# An antibody Fv against a methionine-rich loop and its neighbouring helix

The surface covered by this antibody Fv had two main parts: a loop rich in methionine, and a nearby helix that mixed hydrophobic and charged side chains. An arginine from a strand lay at the margin. The surface belonged to a META domain-containing protein from an unclassified Sulfuricurvum, and the sequence used may be just one domain of it.

Target: MMKRIFATMTAALLIGGCSTLQIGSKDPLNGEWKSLSSSATIRFDNGRISGSDGCNRFGSAYISSGDTLMISDKMMSTMMACEPERMKSADQFRHVLMLSKRYRLGEKTLTLLGTSGEILGEFVRIEKQP

Starting design: VH: EVQLQESGPSLVKPSQTLSLTCSVTGDSISKRYWSWIRKFPGNKLEYMGYITASGLTNYHPSLKSRISITRDTSKNQYYLQLNSVTTEDTATYYCARFDMQYWGQGTSVTVSS VL: DIVLTQSPATLSVTPGDSVSLSCRASQSIESGLHWYQQKSHESPRLLIKYASTRLSGIPSRFSGSGSGTDFTLSINSVETEDFGMYFCQQLEQAPATFGGGTKLEIK

Predicted complex (target, then binder):
């Protein structure tokens, strides 16, 4: 996945079109999400994905198009050693990210899906307080 | 009582594949993450990568095209494979638990014709 | 890559001296700096994690301090068993990196 940075996807220079506006600002994934099954969190920010797997912070690049999601396997991560059960949960979350190929958005929900549409992980949007 | 022990060849020819084994006792490799580190002549340390409890891997970017870390949970062992070695891969190789508190004793590998 | 620069490269002291070893990061790593000791023909031994947390079994004469980019390992009253190599390491940004080391040797 070249550059994993999302900037090249449609850094189409300000040429206009919804895709160019979404290069920098309008990805509906943008924001912070909390896992329903663990303490993991995800932040999407215009081609960058980051967060916590419950033990370590992580970062990578992503590309989305329609309902598809491609997360770079060049994952950057801190390398804390947490308790074994926390490390197992973090590992399972990393699998969710790496297997994800599609997504579904609801009003405040995010579902990560595999190639066949199987549910891999479910998340709720974290609302920021003023 | 966690113990790690590296094993493998001490001499490898250029362009060949370096293969090392880390045998673990006193802990289960399926419960933790495990690392490979090497120390070059001149005391320079490099973190090569790790394998997670479920088998996911993370590699140093400069090695990604030729490194593989795998495991066999039934033998409680994990492995390093480094392809297409050159003399610059001459080093002492260590296996270590991910928290860096338990290390093997290290195995010296020379890459030479 | 985050570069860790250790200084001095070699430190010659008499047992009983107190010393400080420096590690400087090329960019902030907050408190994500770890210290190791390696004696001849031994594997590295983790002394301090996260800048200042001493591991169980490490003598209290070892202490760590610093945050951001500047970190120090202090050894109060060096003992003969303390001579060897000392490395810093960061784990805050992949790839994990080590400093070039400081050799602590007897004067």
């Amino acid at each position: 996945m070249m550059k994993r940075i999302f900037a090249t996807m449609t850094a189409a220079l300000l040429i206009g079109g919804c895709s160019t506006l979404q290069i920098g600002s309008k990805d509906p994934l943008n924001g912070e999400w909390k896992s329903l099954s663990s303490s993991a969190t995800i932040r999407f920010d215009n081609g960058r994905i980051s967060g916590s797997d419950g033990c370590n912070r992580f970062g990578s690049a992503y590309i989305s198009s329609g309902d598809t999601l491609m997360i770079s396997d060049k994952m950057m991560s801190t390398m804390m050693a947490c308790e074994p059960e926390r490390m197992k949960s973090a590992d399972q979350f990393r699998h969710v990210l790496m297997l994800s190929k599609r997504y579904r958005l609801g009003e405040k929900t995010l579902t990560l899906l595999g190639t066949s549409g199987e549910i891999l992980g479910e998340f709720v949007r974290i609302e920021k307080q003023p | 009582e966690v113990q790690l022990q590296e094993s493998g060849p001490s001499l490898v020819k250029p362009s060949q594949t370096l293969s090392l084994t880390c045998s673990v006792t006193g802990d289960s490799i399926s419960k933790r993450y495990w690392s490979w580190i090497r120390k070059f002549p001149g005391n320079k340390l490099e973190y090569m990568g790790y394998i997670t409890a479920s088998g996911l891997t993370n590699y140093h970017p400069s090695l990604k095209s030729r490194i593989s870390i795998t495991r066999d949970t039934s033998k409680n062992q994990y492995y390093l494979q480094l392809n297409s070695v050159t003399t610059e891969d001459t080093a002492t190789y260590y296996c270590a638990r991910f928290d860096m508190q338990y290390w093997g004793q290290g195995t010296s590998v020379t890459v030479s014709s | 890559d985050i570069v860790l620069t250790q200084s001095p490269a070699t430190l010659s002291v008499t047992p009983g001296d107190s010393v400080s070893l420096s590690c400087r990061a090329s960019q902030s790593i907050e408190s994500g700096l770890h210290w190791y000791q390696q004696k001849s023909h031994e594997s590295p031994r983790l002394l301090i994690k996260y800048a200042s947390t001493r591991l169980s079994g490490i003598p209290s004469r070892f202490s760590g301090s610093g945050s951001g980019t500047d970190f120090t390992l202090s050894i109060n009253s060096v003992e003969t068993e303390d001579f060897g190599m000392y490395f810093c390491q960061q784990l805050e940004q992949a790839p994990a990196t080590f400093g070039g080391g400081t050799k602590l040797e007897i004067k």

All structures and binding outcomes described here were predicted by computation, and none was measured. Binder residues carry H: for the heavy chain or L: for the light chain, target residues have no prefix, and numbering is sequential along each chain.

In the starting design, the target's loop residue M79 was surrounded by H:Y47, H:Y50, H:F98, L:L91 and L:A96, while L:Y50 lay against M80. The heavy chain covered the helix around M87, D91, R94 and H95.

## CDR-H2 and the helix

The first variant combined H:A53→M with H:S54→T, and predicted affinity rose. The small H:A53 had only grazed D91, whereas methionine reached across P84, M87 and K88 and used its backbone to hydrogen-bond to D91. Threonine kept the hydrogen bonds that H:S54 had made to D91 and H95, and added close contact with both.

A long, flexible, nonpolar side chain suits a patch made of proline, methionine and the aliphatic stem of lysine, and threonine offers serine's hydroxyl with an extra methyl group. Either change could have supplied the gain, since neither was tried alone. Both were carried forward.

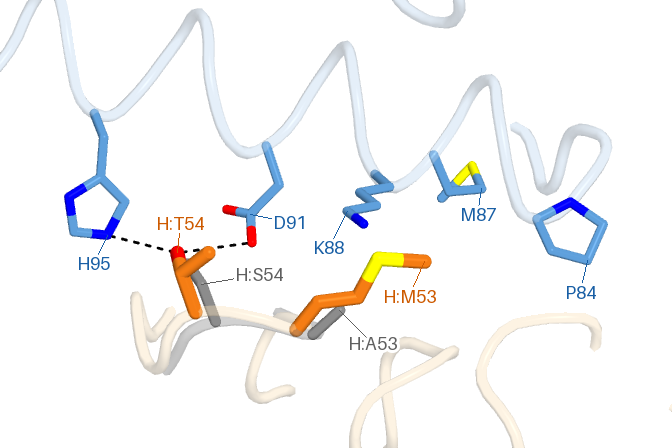
H:A53→M and H:S54→T beside target P84, M87, K88, D91 and H95, with old side chains in gray, new ones in orange and target residues in blue. Throughout, dashed lines are the polar contacts of just the one model drawn; the discussion ignores those that don't recur across predictions.

## The tyrosines of CDR-H1 and CDR-H2

With H:Y33→L, predicted affinity fell below that of the best design so far. This CDR-H1 tyrosine had rested against M87 and D91 and hydrogen-bonded to the backbone of M87. Leucine retained only the contact with M87. Nearby, H:M53 gained contact with D91, but H:T54 lost its hydrogen bond to H95. Leucine probably could not cover the helix as a broad, flat ring did, and the tyrosine was kept.

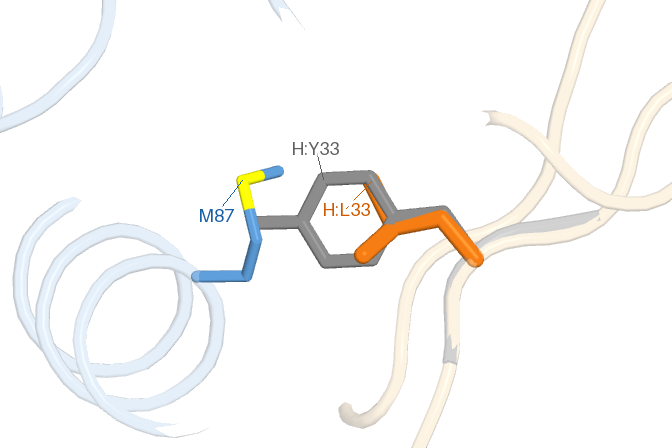
H:Y33→L near target M87, with the old binder laid onto the new pose.

H:Y33→V made predicted affinity fall sharply. Valine, shorter than leucine and branched close to the backbone, scarcely reached M87 and preserved none of the tyrosine's other contacts. The trend from tyrosine through leucine to valine suggested that this position needed reach and surface area, and that hydrophobicity alone was not enough.

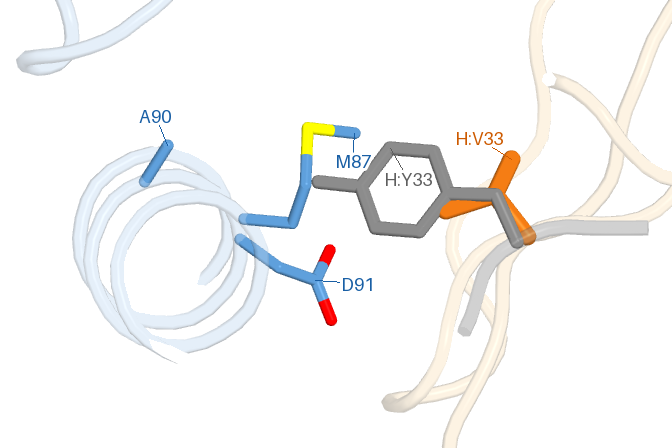
H:Y33→V with target M87, A90 and D91.

The next variant carried H:Y50→L in CDR-H2, and its predicted affinity fell. The tyrosine had formed one wall of the pocket around M79, which leucine only brushed. Aromatic rings are good partners for methionine's polarizable sulfur, so the loss plausibly came from a less complete enclosure of M79 in this design.

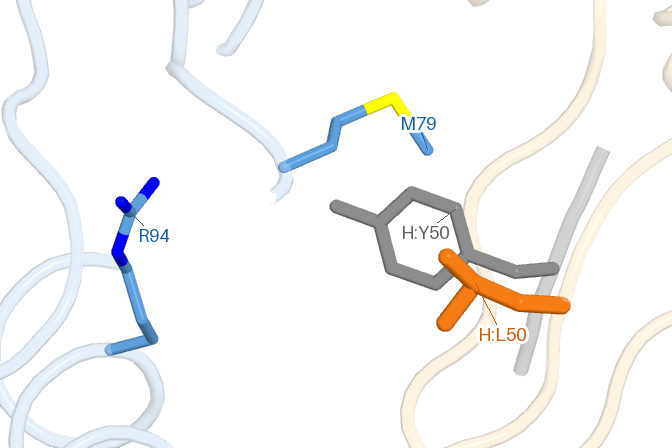
H:Y50→L with target M79 and R94.

When H:Y33→F was paired with H:M53→Y, predicted affinity fell steeply. The complex could not be modelled reliably, so there were no new contacts to set against those of H:Y33 with M87 and D91, or of H:M53 along the helix. The pair removed a hydroxyl at one position and put a rigid ring in place of a flexible chain at the other. This variant alone could not tell those effects apart, and neither change was kept.

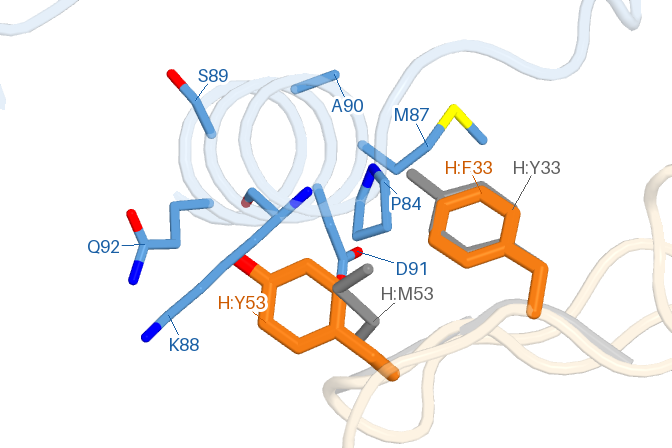
H:Y33→F and H:M53→Y laid onto the earlier design's pose, beside target P84, M87, K88, D91 and neighbouring residues.

Predicted affinity also fell with H:Y50→S. Where the tyrosine had leaned on M79, serine made no consistent contact with the target. A small polar side chain presumably left that side of the methionine uncovered, and the best design so far kept its tyrosine.

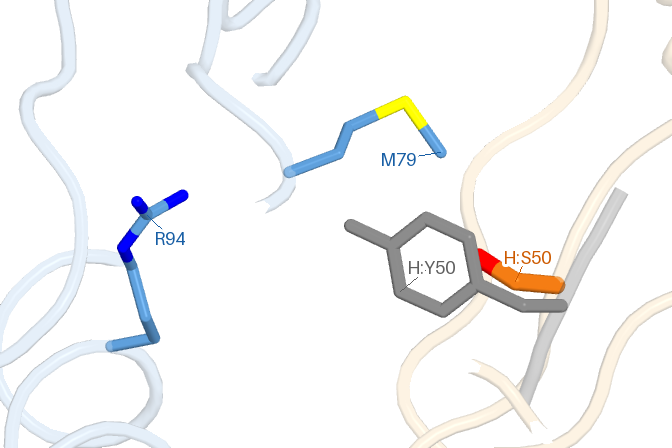
H:Y50→S with target M79 and R94.

## Around the methionine-rich loop

H:D99→G, in CDR-H3, left predicted affinity about level. Aspartate had made only glancing contact with A81, and glycine did the same. The carboxylate had no evident partner on the target, which may explain why removing it mattered so little. The change was not adopted.

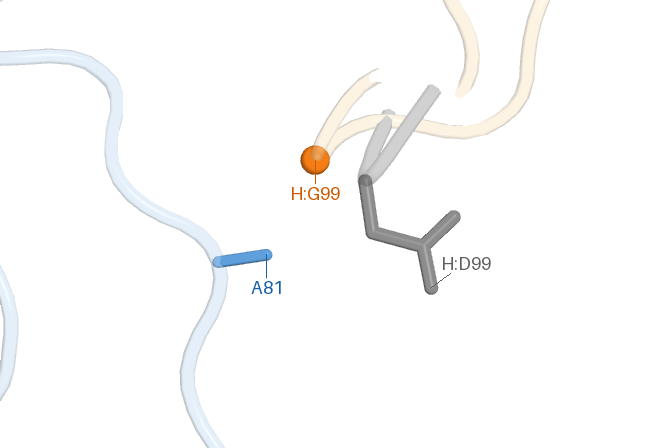
H:D99→G next to target A81.

In CDR-L3, L:A96→S brought a large rise in predicted affinity. Both alanine and serine sat against M79, and the visible difference lay elsewhere: L:Y50 gained a hydrogen bond to the backbone of A81. Serine adds a hydroxyl with little extra bulk, and it may have subtly adjusted how the light chain met the loop. The contacts at the changed position did not account for so large an effect. This variant became the best design so far.

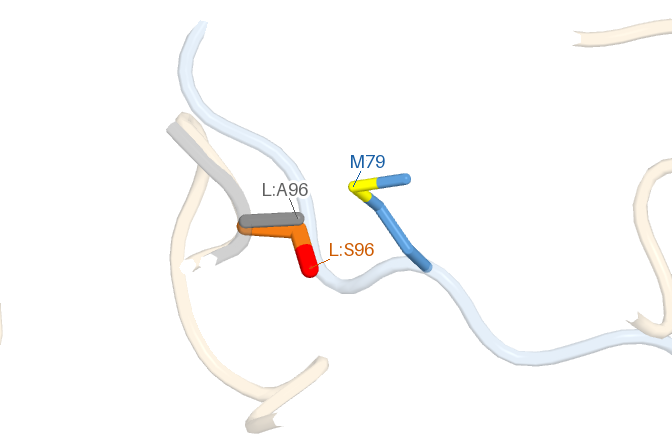
L:A96→S next to target M79.

H:Y50→L was then tried on the design containing L:S96, and predicted affinity held roughly steady. As before, leucine all but lost the tyrosine's contact with M79, but here L:A94 came into contact with that methionine. The light chain may have compensated for the missing ring. The value of H:Y50 thus seemed to depend on the rest of the pocket. With no gain from leucine, the tyrosine stayed.

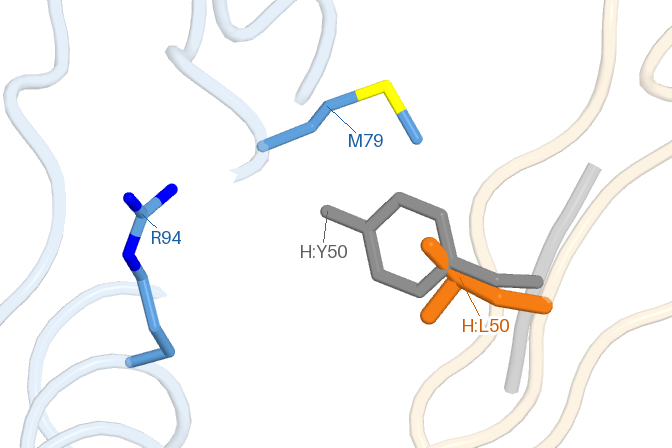
H:Y50→L in the design containing L:S96, with target M79 and R94.

## CDR-L1 and CDR-L3

Predicted affinity was essentially unchanged by L:E30→W in CDR-L1. The glutamate had formed a salt bridge with R57, whereas tryptophan found no lasting hold on the target. L:A94 again gained contact with M79. Salt bridges at the edge of an interface often contribute little because water competes for both charges, and that may have applied here. The glutamate was retained.

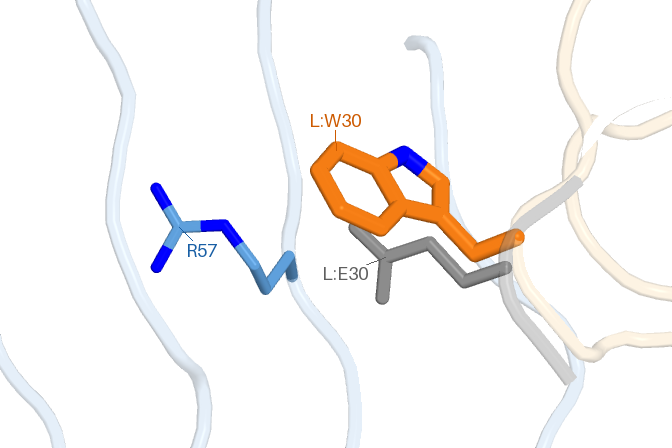
L:E30→W with target R57.

L:A94→T, in CDR-L3, raised predicted affinity. Alanine had been tied to S77 by a hydrogen bond between the two backbones. Threonine preserved it, added a side-chain hydrogen bond to the S77 backbone, and nestled against both S77 and M79. Farther away, the framework residue H:K64 gained a salt bridge with D73.

Threonine's mixed character probably suited this spot, where the loop presented polar backbone beside a nonpolar side chain: the hydroxyl could serve one and the methyl group the other. The change joined the best design so far.

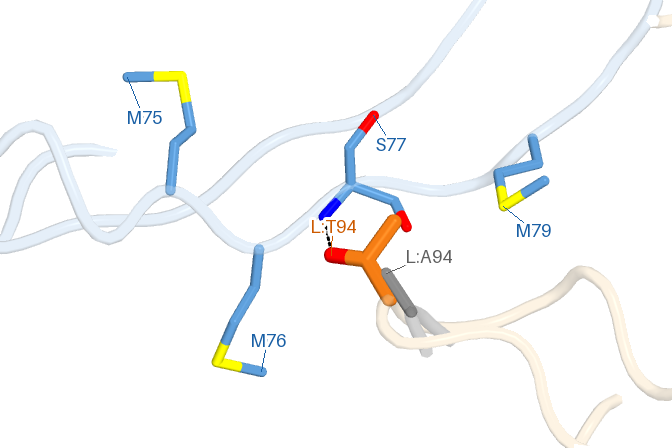
L:A94→T with target M75, M76, S77 and M79.

## CDR-H1 and the helix

H:Y33→F, this time on its own, made little difference to predicted affinity. Phenylalanine lost the hydrogen bond to the M87 backbone but still lay against M87 and D91. Taken with the leucine and valine variants, this suggested that the ring mattered more than the hydroxyl. It also pointed to H:M53→Y, or to the combination, as the likelier cause of the earlier steep fall, although the light chain had since changed. The tyrosine remained in place.

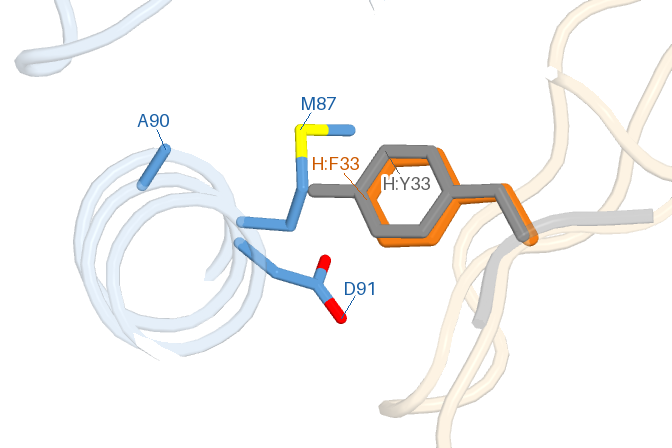
H:Y33→F with target M87, A90 and D91.

## The rim of the interface

With L:E92→W in CDR-L3, predicted affinity stayed about where it was. The glutamate's salt bridge to R57 gave way to contact between tryptophan and T78. The new contact may have offset the lost one, or both may have been minor. The change was not carried forward.

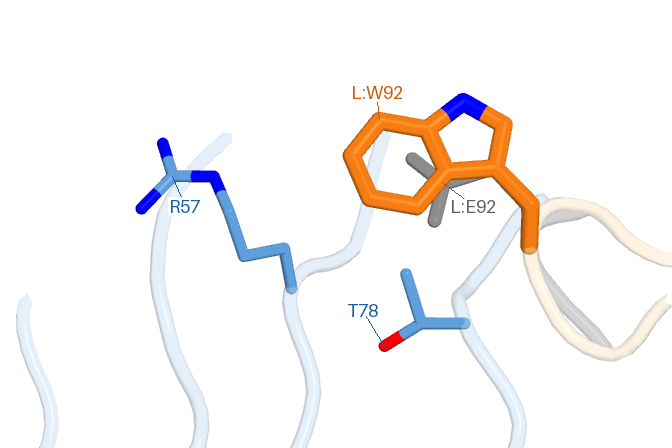
L:E92→W with target R57 and T78.

A variant combining H:T52→S and L:E92→Y likewise showed no clear shift in predicted affinity. In CDR-H2, serine kept the threonine's hydrogen bond to D91 but lost its snug fit against that residue. The light-chain tyrosine gave up the salt bridge and only skimmed R57, S77 and T78. Meanwhile, L:E30 formed a salt bridge with R57, and H:T54 made close contact with H95. These neighbours may have made up for small losses, though the effects of the two changes could not be separated. Neither was kept.

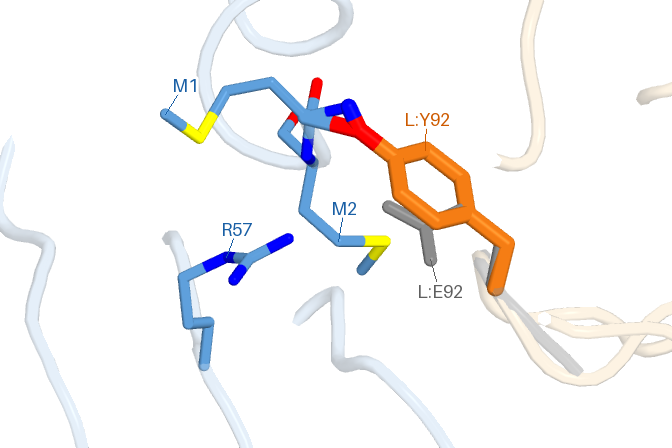
L:E92→Y with target M1, M2 and R57, with the old binder laid onto the new pose.

H:N58→I, in CDR-H2, gave much the same predicted affinity as the best design so far. The asparagine had hydrogen-bonded to the M75 backbone in the starting design, but by now it was only at the fringe of that residue. Isoleucine made no stable target contact, and L:T94 lost its close fit against S77. There was apparently little at this position to lose or gain, and the asparagine stayed.

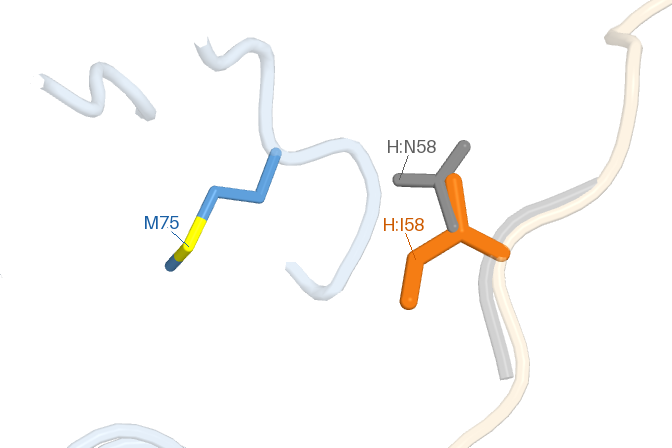
H:N58→I near target M75.

## The whole interface

The best design overall carried H:A53→M, H:S54→T, L:A96→S and L:A94→T. Its predicted affinity was far above that of the starting design, and its interface was modelled with confidence.

Final design: VH: EVQLQESGPSLVKPSQTLSLTCSVTGDSISKRYWSWIRKFPGNKLEYMGYITMTGLTNYHPSLKSRISITRDTSKNQYYLQLNSVTTEDTATYYCARFDMQYWGQGTSVTVSS VL: DIVLTQSPATLSVTPGDSVSLSCRASQSIESGLHWYQQKSHESPRLLIKYASTRLSGIPSRFSGSGSGTDFTLSINSVETEDFGMYFCQQLEQTPSTFGGGTKLEIK

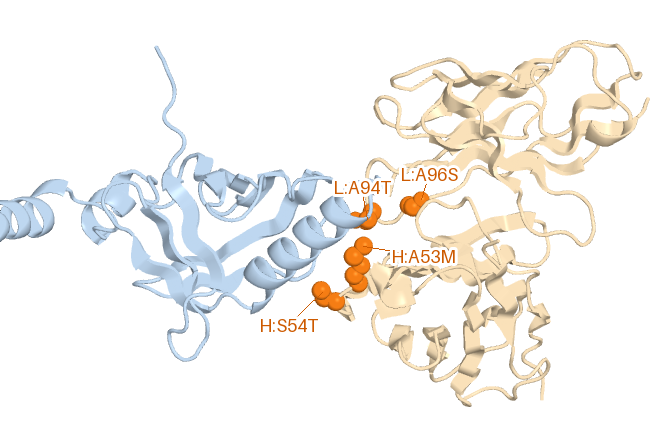
The final complex, with the target in pale blue, the binder in pale orange and the side chains that differ from the start as orange spheres.

On the helix, the predictions favored an aromatic ring at H:33, either tyrosine or phenylalanine, against M87 and D91. They favored methionine at H:53, spanning P84, M87 and K88, together with threonine at H:54, bonded to D91 and H95. A small hydroxyl-bearing residue at H:52 also engaged D91.

On the loop, they favored enclosing M79 with H:Y47, H:Y50, H:F98 and L:L91, completed by small hydroxyl-bearing residues: serine at L:96 and threonine at L:94. Hydrogen bonds to the target's backbone at S77, M79 and A81 accompanied this arrangement.

The predictions argued against leucine and especially valine at H:33, against pairing tyrosine at H:53 with phenylalanine at H:33, and against shrinking H:Y50, although leucine there was tolerated once L:S96 was present. The changes tried at H:58, H:99, L:30 and L:92 were about neutral, and large aromatic residues in place of the glutamates facing R57 brought no predicted benefit.